User: How can an antibody grip a surface that mixes exposed strand backbone and hydrophobic side chains with charges of both signs? My target is a nuclear transport factor 2 family protein from Lactobacillaceae.

Target sequence: MISQAQQHQKIQTYFQMWLNRDWSRLADLFTSNCVYEECYGPVYRNFAEIQQWINHQKQKQVVTAWPIHEFIDAGPTVIVTWTFAAREQTSYLFDGVSIIHFAADGRFDQVREFEAKHERRYPYENAETKKY

Starting antibody Fv: VH: QVQLVQSGAEVKETGESLNISCKVSGNSFNYLEISWVRQMPGNGLEWMGRILPLVSYINYRPSFQGHVTISADKSTSTAYLQWRSLKASDTAMYYCARAEVYSRGSPKPSPDFDIWGQGTMVTVSS VL: EIVMTQSPLTLPVTPGAPASISCRSSQSSKDKVYKRFLDWYLQKPGQSPQLLIYLLSKRYSGVPDRFSGSGSGTDFTLKISRVEAEDVGVYYCMQDVVYQDFGQGTRLEIK

Predicted starting complex, target first:
């Protein structure tokens, strides 16, 4: 098992591939049977499907920012929180979480993405304080 | 409407530090990408880098990495371009420009640099 | 690094005549984003740059319909169907993908 710092570096390298539009070393990051679950619903069942997805996606999307906010380590699993900004017909952003599992050789063998609203709302900021 | 108002002209000597500003008036500073663009005397436009203030994300053109610092203060809706040690070759006009980034699901188109500041002339004498 | 090469560098035009400005990208990638995210800017004398065309061919709000943008592959064109005196200035193309790469500029002049 690779170190926690090496796990973080591989995740940062993956994000940077999208920002630089350079996926030439993509195979160094994913096992052949890695399953990638996009927050939008699509699932890519192996590296060949992940490569096909990226080849399609790079024709329509430019990733403009993908800052990482926090890593939460759980042995072979890392949870990473982030904000994603991209340009297609419009520029947009949202918050998200990836749950990334590492194989024994240090490559990703599972990626699961979840989307969250970036805007926070405080529905009780003017509400009467409750007493208990 | 939205305006980008830059700090006034600067006359400096080599080796001095400098901080110039770009204040956004109007709404939505948090949903702007603010870029800095250099125009050396008699030359064209040169993108230096950008900031997305909401998450303090900064992206530099490699040739400017380490020479300048881009930052923002969300509480004052102001972006900054800073030098620790000016060079004579820093003599130029500096523009800030904005692009909008919408929350996901917005139908509006996202024009690129649709609003520009008035420019800040920086003159560095040796 | 992307080099955006404009031609001509100086374009003298008789008022009312058409004008055409070319821009070529050094980007070798055939990804569609490189032809989609192409802008045109005008810098009038003594003024800040202003957006004319974005997303290859879309006119920004308030830009007259005598301005049009087009492109194929790595070659892009800004056309002005009838040049007016207010059109004087320097025109820049810009490819906005990884970085914001401006062309060197084309100075349009009234003769």
């Amino acid at each position: 098992m690779i170190s926690q710092a090496q796990q973080h570096q591989k995740i940062q390298t993956y994000f940077q591939m999208w920002l630089n539009r350079d996926w030439s070393r993509l195979a160094d990051l994913f096992t052949s049977n890695c399953v990638y679950e996009e927050c939008y619903g699509p699932v890519y069942r192996n590296f060949a499907e992940i490569q096909q997805w990226i080849n399609h996606q790079k024709q329509k999307q430019v990733v403009t920012a993908w800052p990482i906010h926090e890593f939460i380590d759980a042995g072979p699993t890392v949870i990473v929180t982030w904000t994603f900004a991209a340009r297609e017909q419009t520029s947009y952003l949202f918050d998200g979480v990836s749950i990334i599992h590492f194989a024994a050789d240090g490559r990703f063998d599972q990626v699961r993405e979840f989307e969250a609203k970036h805007e926070r709302r405080y529905p009780y900021e003017n509400a009467e304080t409750k007493k208990y | 409407q939205v305006q980008l108002v830059q700090s006034g002209a600067e006359v400096k000597e080599t080796g001095e530090s400098l901080n110039i500003s770009c204040k956004v008036s109007g709404n939505s500073f948090n949903y702007l990408e603010i870029s800095w663009v250099r125009q050396m005397p008699g030359n064209g436009l040169e993108w230096m880098g950008r900031i997305l203030p909401l998450v303090s994300y900064i992206n530099y053109r490699p040739s400017f990495q380490g020479h300048v610092t881009i930052s923002a203060d969300k509480s004052t809706s102001t972006a900054y371009l800073q030098w620790r040690s000016l060079k004579a070759s820093d003599t130029a006009m500096y523009y800030c420009a904005r692009a909008e980034v919408y929350s996901r699901g917005s139908p509006k188109p996202s024009p690129d640099f649709d609003i520009w500041g008035q420019g800040t002339m920086v003159t560095v004498s040796s | 690094e992307i080099v955006m090469t404009q031609s001509p560098l100086t374009l003298p035009v008789t008022p009312g005549a058409p004008a055409s400005i070319s821009c070529r990208s050094s980007q070798s990638s055939k990804d569609k984003v490189y032809k989609r995210f192409l802008d045109w800017y005008l810098q009038k004398p003594g003024q800040s740059p202003q957006l004319l065309i974005y997303l290859l061919s879309k006119r920004y709000s308030g830009v007259p319909d005598r301005f049009s943008g087009s492109g194929s592959g790595t070659d892009f064109t800004l056309k002005i169907s009838r040049v007016e005196a207010e059109d004087v200035g320097v025109y820049y193309c810009m490819q906005d993908v990884v970085y914001q790469d401006f062309g060197q500029g084309t100075r349009l002049e009234i003769k």

Model: It needs to satisfy polar groups while covering nonpolar ones. In the starting model, heavy-chain CDR3 pairs with the backbone of target Ser91 and Leu93, while the light-chain loops meet target Val62 and the basic Arg21, Lys58 and Arg87. Numbering is sequential along each chain. All structures and outcomes here come from computation, not measurement. Each trial is compared with the parent, the best design so far.

User: What does heavy-chain K108R do? The lysine only grazes target Thr90.

Model: It is predicted to be neutral, so the parent stays. Arginine also just brushes Thr90, suggesting that neither side chain contributes much.

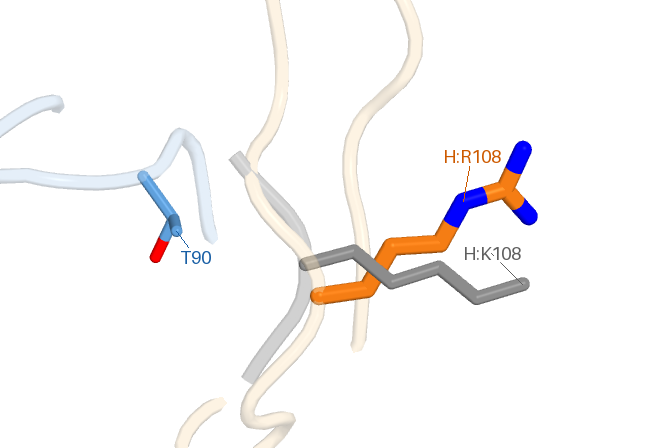
Heavy-chain K108R near target Thr90, with the old side chain gray, the new one orange and the target blue. The close-ups each come from a single predicted structure, whose polar contacts are dashed; the description keeps to bonds found in a majority of the models.

User: And heavy-chain L32S+L54T? Leu32 has no steady target contact, while Leu54 rests against target Leu93 and His118.

Model: The pair ranks better and becomes the parent. Heavy-chain Ser32 makes no steady contact either, but Thr54 hydrogen-bonds to target His118. A small polar partner may suit that histidine, though neither substitution is tested alone.

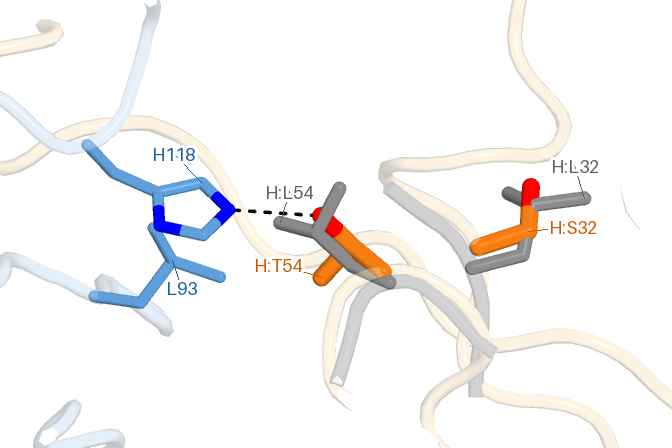
Heavy-chain L32S+L54T with target Leu93 and His118.

User: What about heavy-chain R104S + light-chain D31K? The arginine lies against target Tyr40, Tyr92 and Phe94 and salt-bridges Glu115. The aspartate salt-bridges target Arg21 and Lys58 and hydrogen-bonds to Gln59.

Model: This scores far below the parent. Serine keeps a backbone bond to target Leu93, touches Phe94 and hydrogen-bonds to Glu115, but leaves the tyrosines. Lysine loses the aspartate's bonds and puts positive charge beside basic residues. Either change could be responsible.

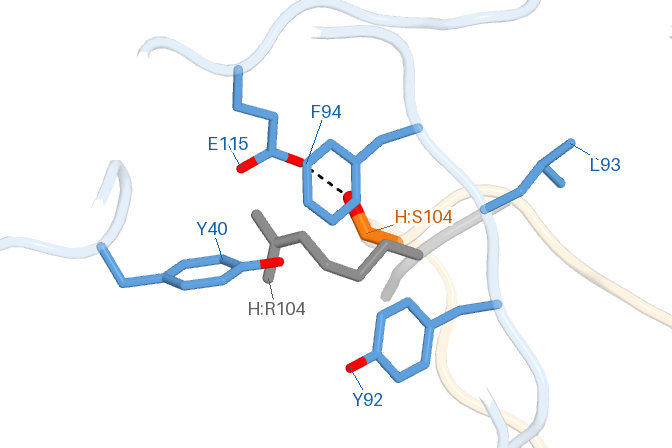
Heavy-chain R104S with target Tyr40, Tyr92, Phe94 and Glu115.

User: How does heavy-chain T54Y+Y57R fare? Thr54 bonds to target His118, and Tyr57 covers target Ala65 and Pro67.

Model: It is predicted to be strongly damaging. The new tyrosine touches target Leu93 without bonding to His118. The arginine keeps target Pro67 and bonds to the Ile68 backbone, but leaves Ala65. Bulk at the first position or charge over a nonpolar patch at the second may be the cost.

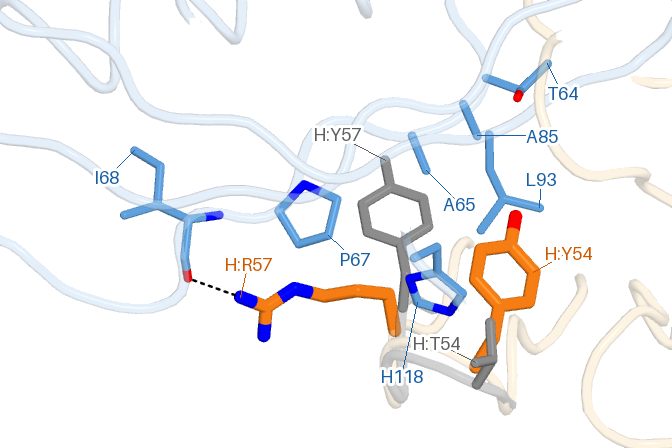
Heavy-chain T54Y+Y57R with target Ala65, Pro67, Ile68, Leu93 and His118.

User: Consider heavy-chain L52Q+V101Q. The leucine skims target Ala65, Ala85 and Leu93, and the valine sits against target Ser91, Tyr92 and Leu93.

Model: The result ranks worse. Heavy-chain Gln52 bonds to the target Thr64 backbone as heavy-chain Arg50 loses that bond, and heavy-chain Gln101 retains only target Leu93. These largely nonpolar surroundings probably suit aliphatic side chains better than amides.

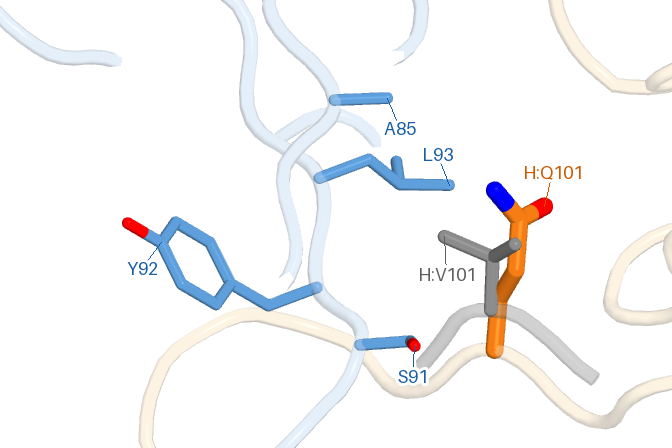
Heavy-chain V101Q with target Ser91, Tyr92 and Leu93.

User: What of light-chain D31E alone, at the aspartate that engages target Arg21, Lys58 and Gln59?

Model: This is expected to be a much weaker binder. Glutamate keeps only the salt bridge to target Arg21, and neighboring light-chain Lys32 and Val33 lose contacts too. With charge unchanged, the extra methylene seems to spoil a close fit.

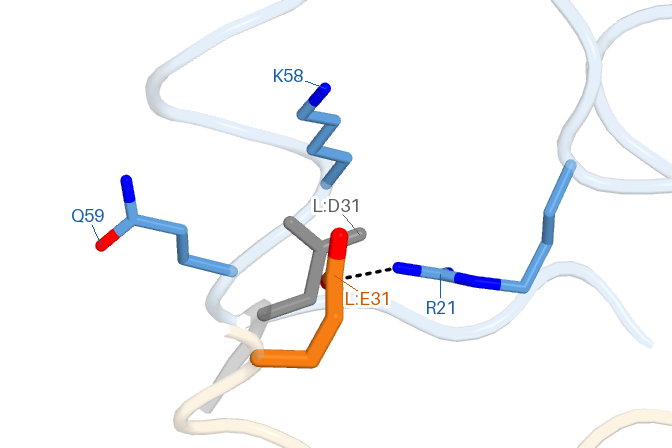
Light-chain D31E with target Arg21, Lys58 and Gln59.

User: Heavy-chain Tyr102 pairs its backbone with target Ser91 and Leu93. What happens with Y102V?

Model: It is predicted to be tolerated, leaving the parent in place. Valine makes the same backbone bonds, so the ring appears dispensable.

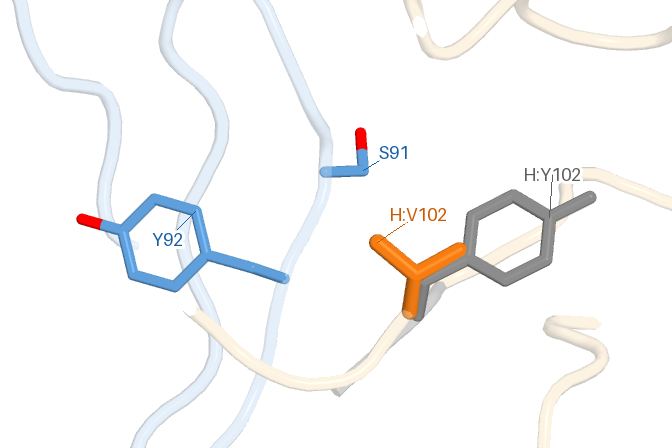
Heavy-chain Y102V with target Ser91 and Tyr92.

User: And heavy-chain S103G + light-chain V97F? The serine hydrogen-bonds to target Glu119, and the valine touches target Val62.

Model: Together they score below the parent. Glycine loses the Glu119 bond, and phenylalanine meets target Arg21 instead of Val62. Despite new backbone bonds from heavy-chain Ser110, light-chain Asp31 loses its bridge to target Lys58. The larger ring may disturb that region, but its effect is not isolated.

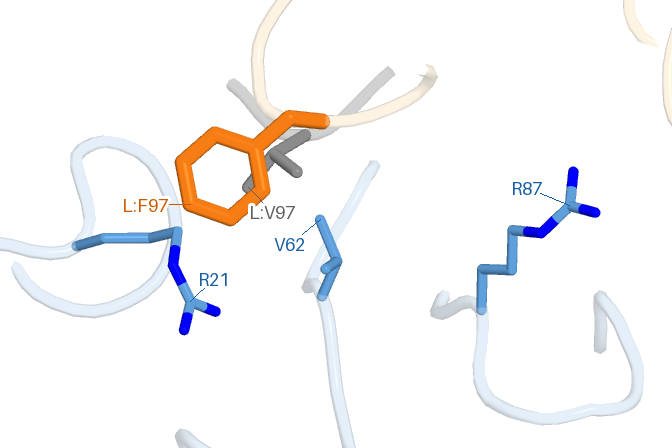
Light-chain V97F with target Arg21, Val62 and Arg87.

User: What about heavy-chain S103R + light-chain L55I? That serine bonds to target Glu119, while the leucine lightly touches target Glu88 and Gln89.

Model: They rank level with the parent, which stays. Arginine salt-bridges Glu119, but heavy-chain Tyr31 loses its bond there, perhaps cancelling the gain. Isoleucine remains peripheral.

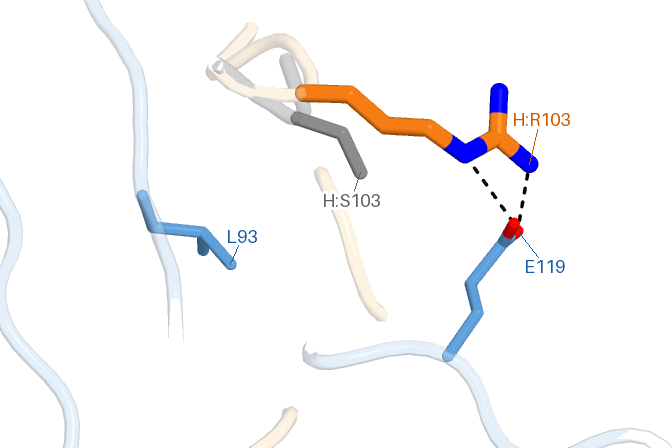
Heavy-chain S103R with target Leu93 and Glu119.

User: Take heavy-chain Y31H+S103G. Both original residues hydrogen-bond to target Glu119, and the tyrosine also contacts target Leu93.

Model: The pair is predicted to be neutral and is not kept. Both new residues make only glancing contact, while light-chain Arg36 gains a bond to the target Gln59 backbone. The lost bonds to Glu119 seem nonessential.

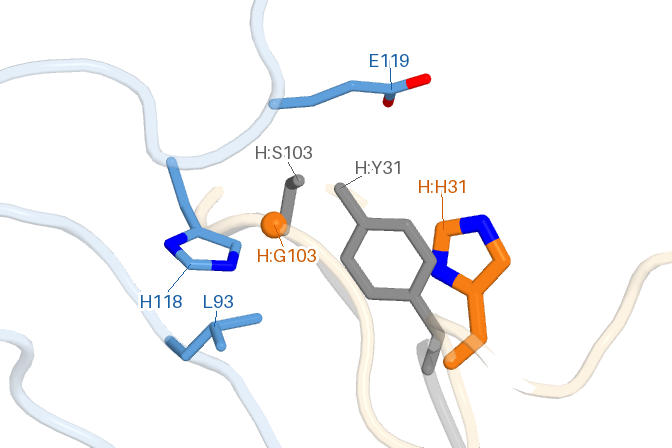
Heavy-chain Y31H+S103G with target Leu93, His118 and Glu119.

User: How about heavy-chain S110A + light-chain D96W? The serine touches target Thr90 and bonds to the Ser91 backbone, and the aspartate salt-bridges target Arg87.

Model: The ranking hardly moves, so the parent stands. Alanine still touches Ser91. Tryptophan keeps a backbone bond to Arg87 and lies against it, which may offset the missing salt bridge.

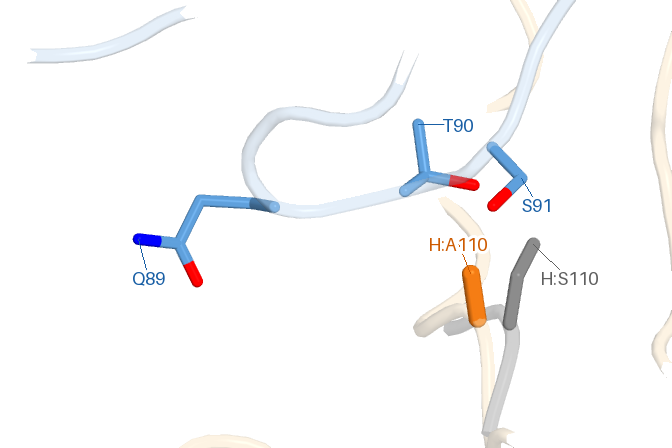
Heavy-chain S110A with target Gln89, Thr90 and Ser91.

User: And heavy-chain Y31W+S110A, where the tyrosine meets target Leu93 and Glu119, and the serine target Thr90 and Ser91?

Model: This is predicted to be tolerated, without replacing the parent. Both new residues keep those neighbors but lose the hydrogen bonds, suggesting that surface contact suffices here.

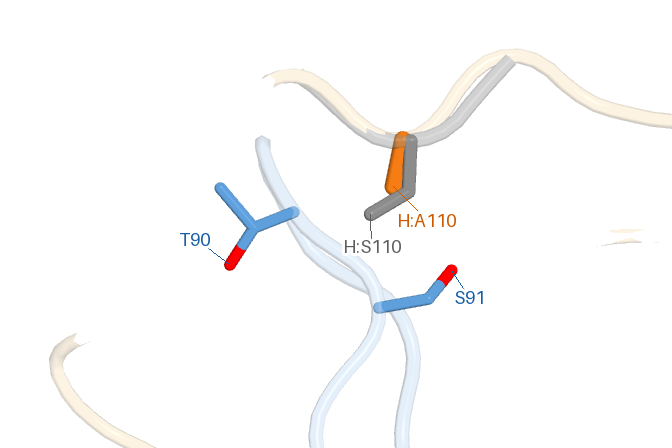
Heavy-chain S110A with target Thr90 and Ser91.

User: What does heavy-chain S103E do, replacing the serine bonded to target Glu119?

Model: It is predicted to be beneficial and is carried forward. Glutamate lies along target Lys117 and His118 and hydrogen-bonds to the backbone of His118 and Glu119. Backbone NH groups are good partners for a carboxylate, which plausibly outweighs repulsion from the nearby Glu119 side chain.

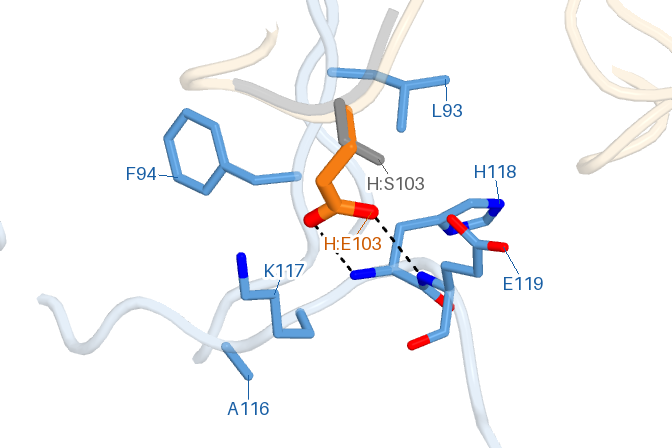
Heavy-chain S103E with target Lys117, His118 and Glu119.

User: What about heavy-chain E33W + light-chain V98L? The glutamate has no stable target partner, and the valine touches target Arg21.

Model: This scores above the parent and replaces it. Tryptophan covers target Thr64 and Ala65, and leucine reaches target Asn20 as well as Arg21. Heavy-chain Asp112 gains a salt bridge to target Arg87, although heavy-chain Arg50 loses its bond to target Thr64. Fuller packing is a likely reason, with the credit unresolved between the substitutions.

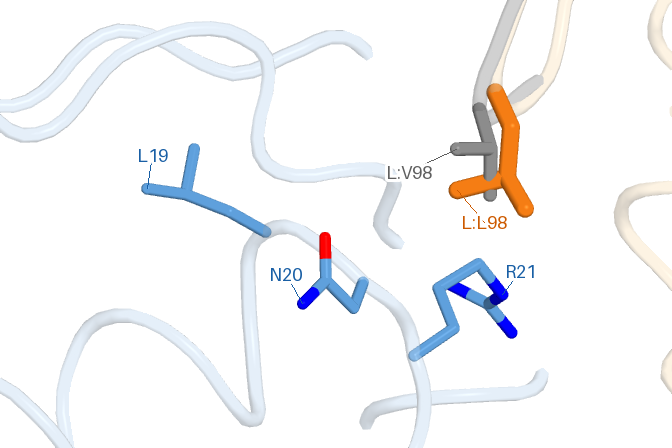
Light-chain V98L with target Leu19, Asn20 and Arg21.

User: Consider heavy-chain Y57F+R104K. The tyrosine covers target Ala65 and Pro67, while the arginine contacts target Tyr40, Tyr92, Phe94 and Glu115.

Model: It ranks about the same and is not adopted. Phenylalanine keeps its neighbors and adds target Leu19. Lysine retains the aromatic contacts and backbone pairing without the Glu115 bridge, so those may matter more than the bridge.

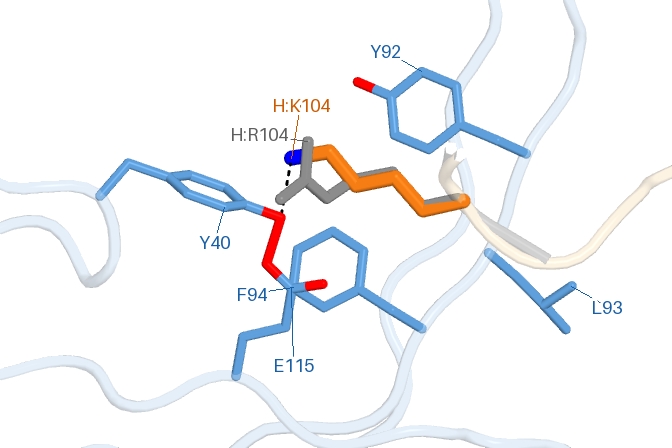
Heavy-chain R104K with target Tyr40, Tyr92, Phe94 and Glu115.

User: And light-chain R36S+F37H? The arginine now only brushes target Gln59 and Lys60, and the phenylalanine rests on target Val62, Arg87 and Glu88.

Model: The predicted effect is neutral, so the parent remains. Serine makes no lasting contact and histidine keeps only Arg87. The contacts do not explain why these losses cost so little.

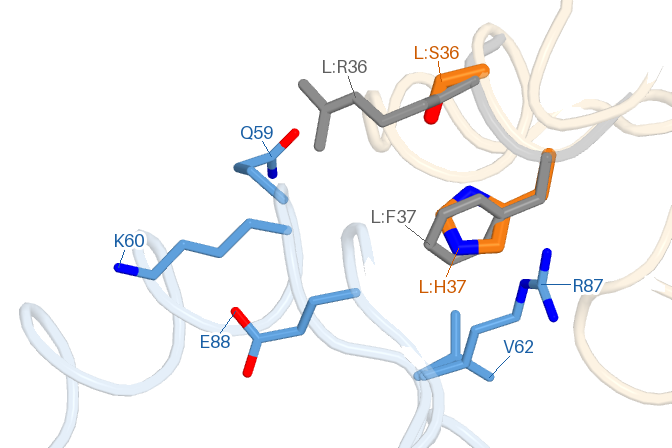
Light-chain R36S+F37H with target Gln59, Lys60, Val62, Arg87 and Glu88.

User: Which design ranks best overall?

Model: The one carrying heavy-chain L32S+E33W+L54T+S103E and light-chain V98L. It ranks far better than the start, and its interface is predicted with confidence.

Its sequence: VH: QVQLVQSGAEVKETGESLNISCKVSGNSFNYSWISWVRQMPGNGLEWMGRILPTVSYINYRPSFQGHVTISADKSTSTAYLQWRSLKASDTAMYYCARAEVYERGSPKPSPDFDIWGQGTMVTVSS VL: EIVMTQSPLTLPVTPGAPASISCRSSQSSKDKVYKRFLDWYLQKPGQSPQLLIYLLSKRYSGVPDRFSGSGSGTDFTLKISRVEAEDVGVYYCMQDVLYQDFGQGTRLEIK

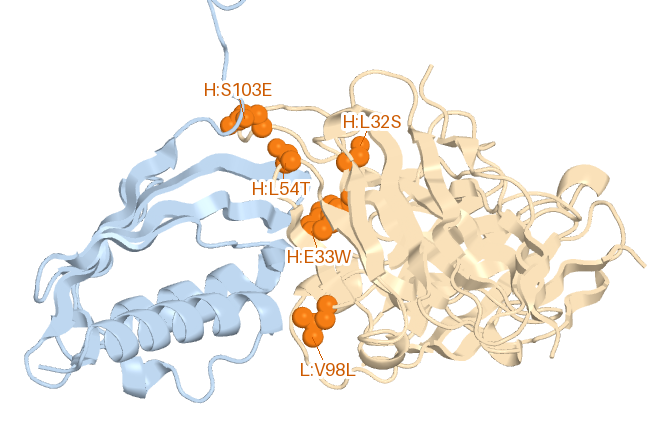
The final complex, with the target pale blue, the binder pale orange and side chains that differ from the start as orange spheres.

User: So what does this target want from a binder?

Model: The predictions favor a short acid at light-chain position 31, facing target Arg21, Lys58 and Gln59. They also favor heavy-chain CDR3 backbone pairing with target Ser91 and Leu93, supported by heavy-chain Val101, a Glu103 that reaches target backbone, and a long basic side chain at 104 against the target's aromatic cluster.

Less certainly, because these substitutions come in pairs, they favor heavy-chain Trp33, small polar Thr54 and an aromatic ring at 57, along with aliphatic light-chain Val97 and Leu98. Heavy-chain positions 31, 102, 108 and 110 tolerate the alternatives tried.

The clearest thing to avoid is lengthening light-chain Asp31, even with its charge preserved. The predictions also disfavor the combinations that reverse that charge and shorten heavy-chain 104, put glutamines at heavy-chain 52 and 101, pair bulk at heavy-chain 54 with charge at 57, or join a ring at light-chain 97 with glycine at heavy-chain 103.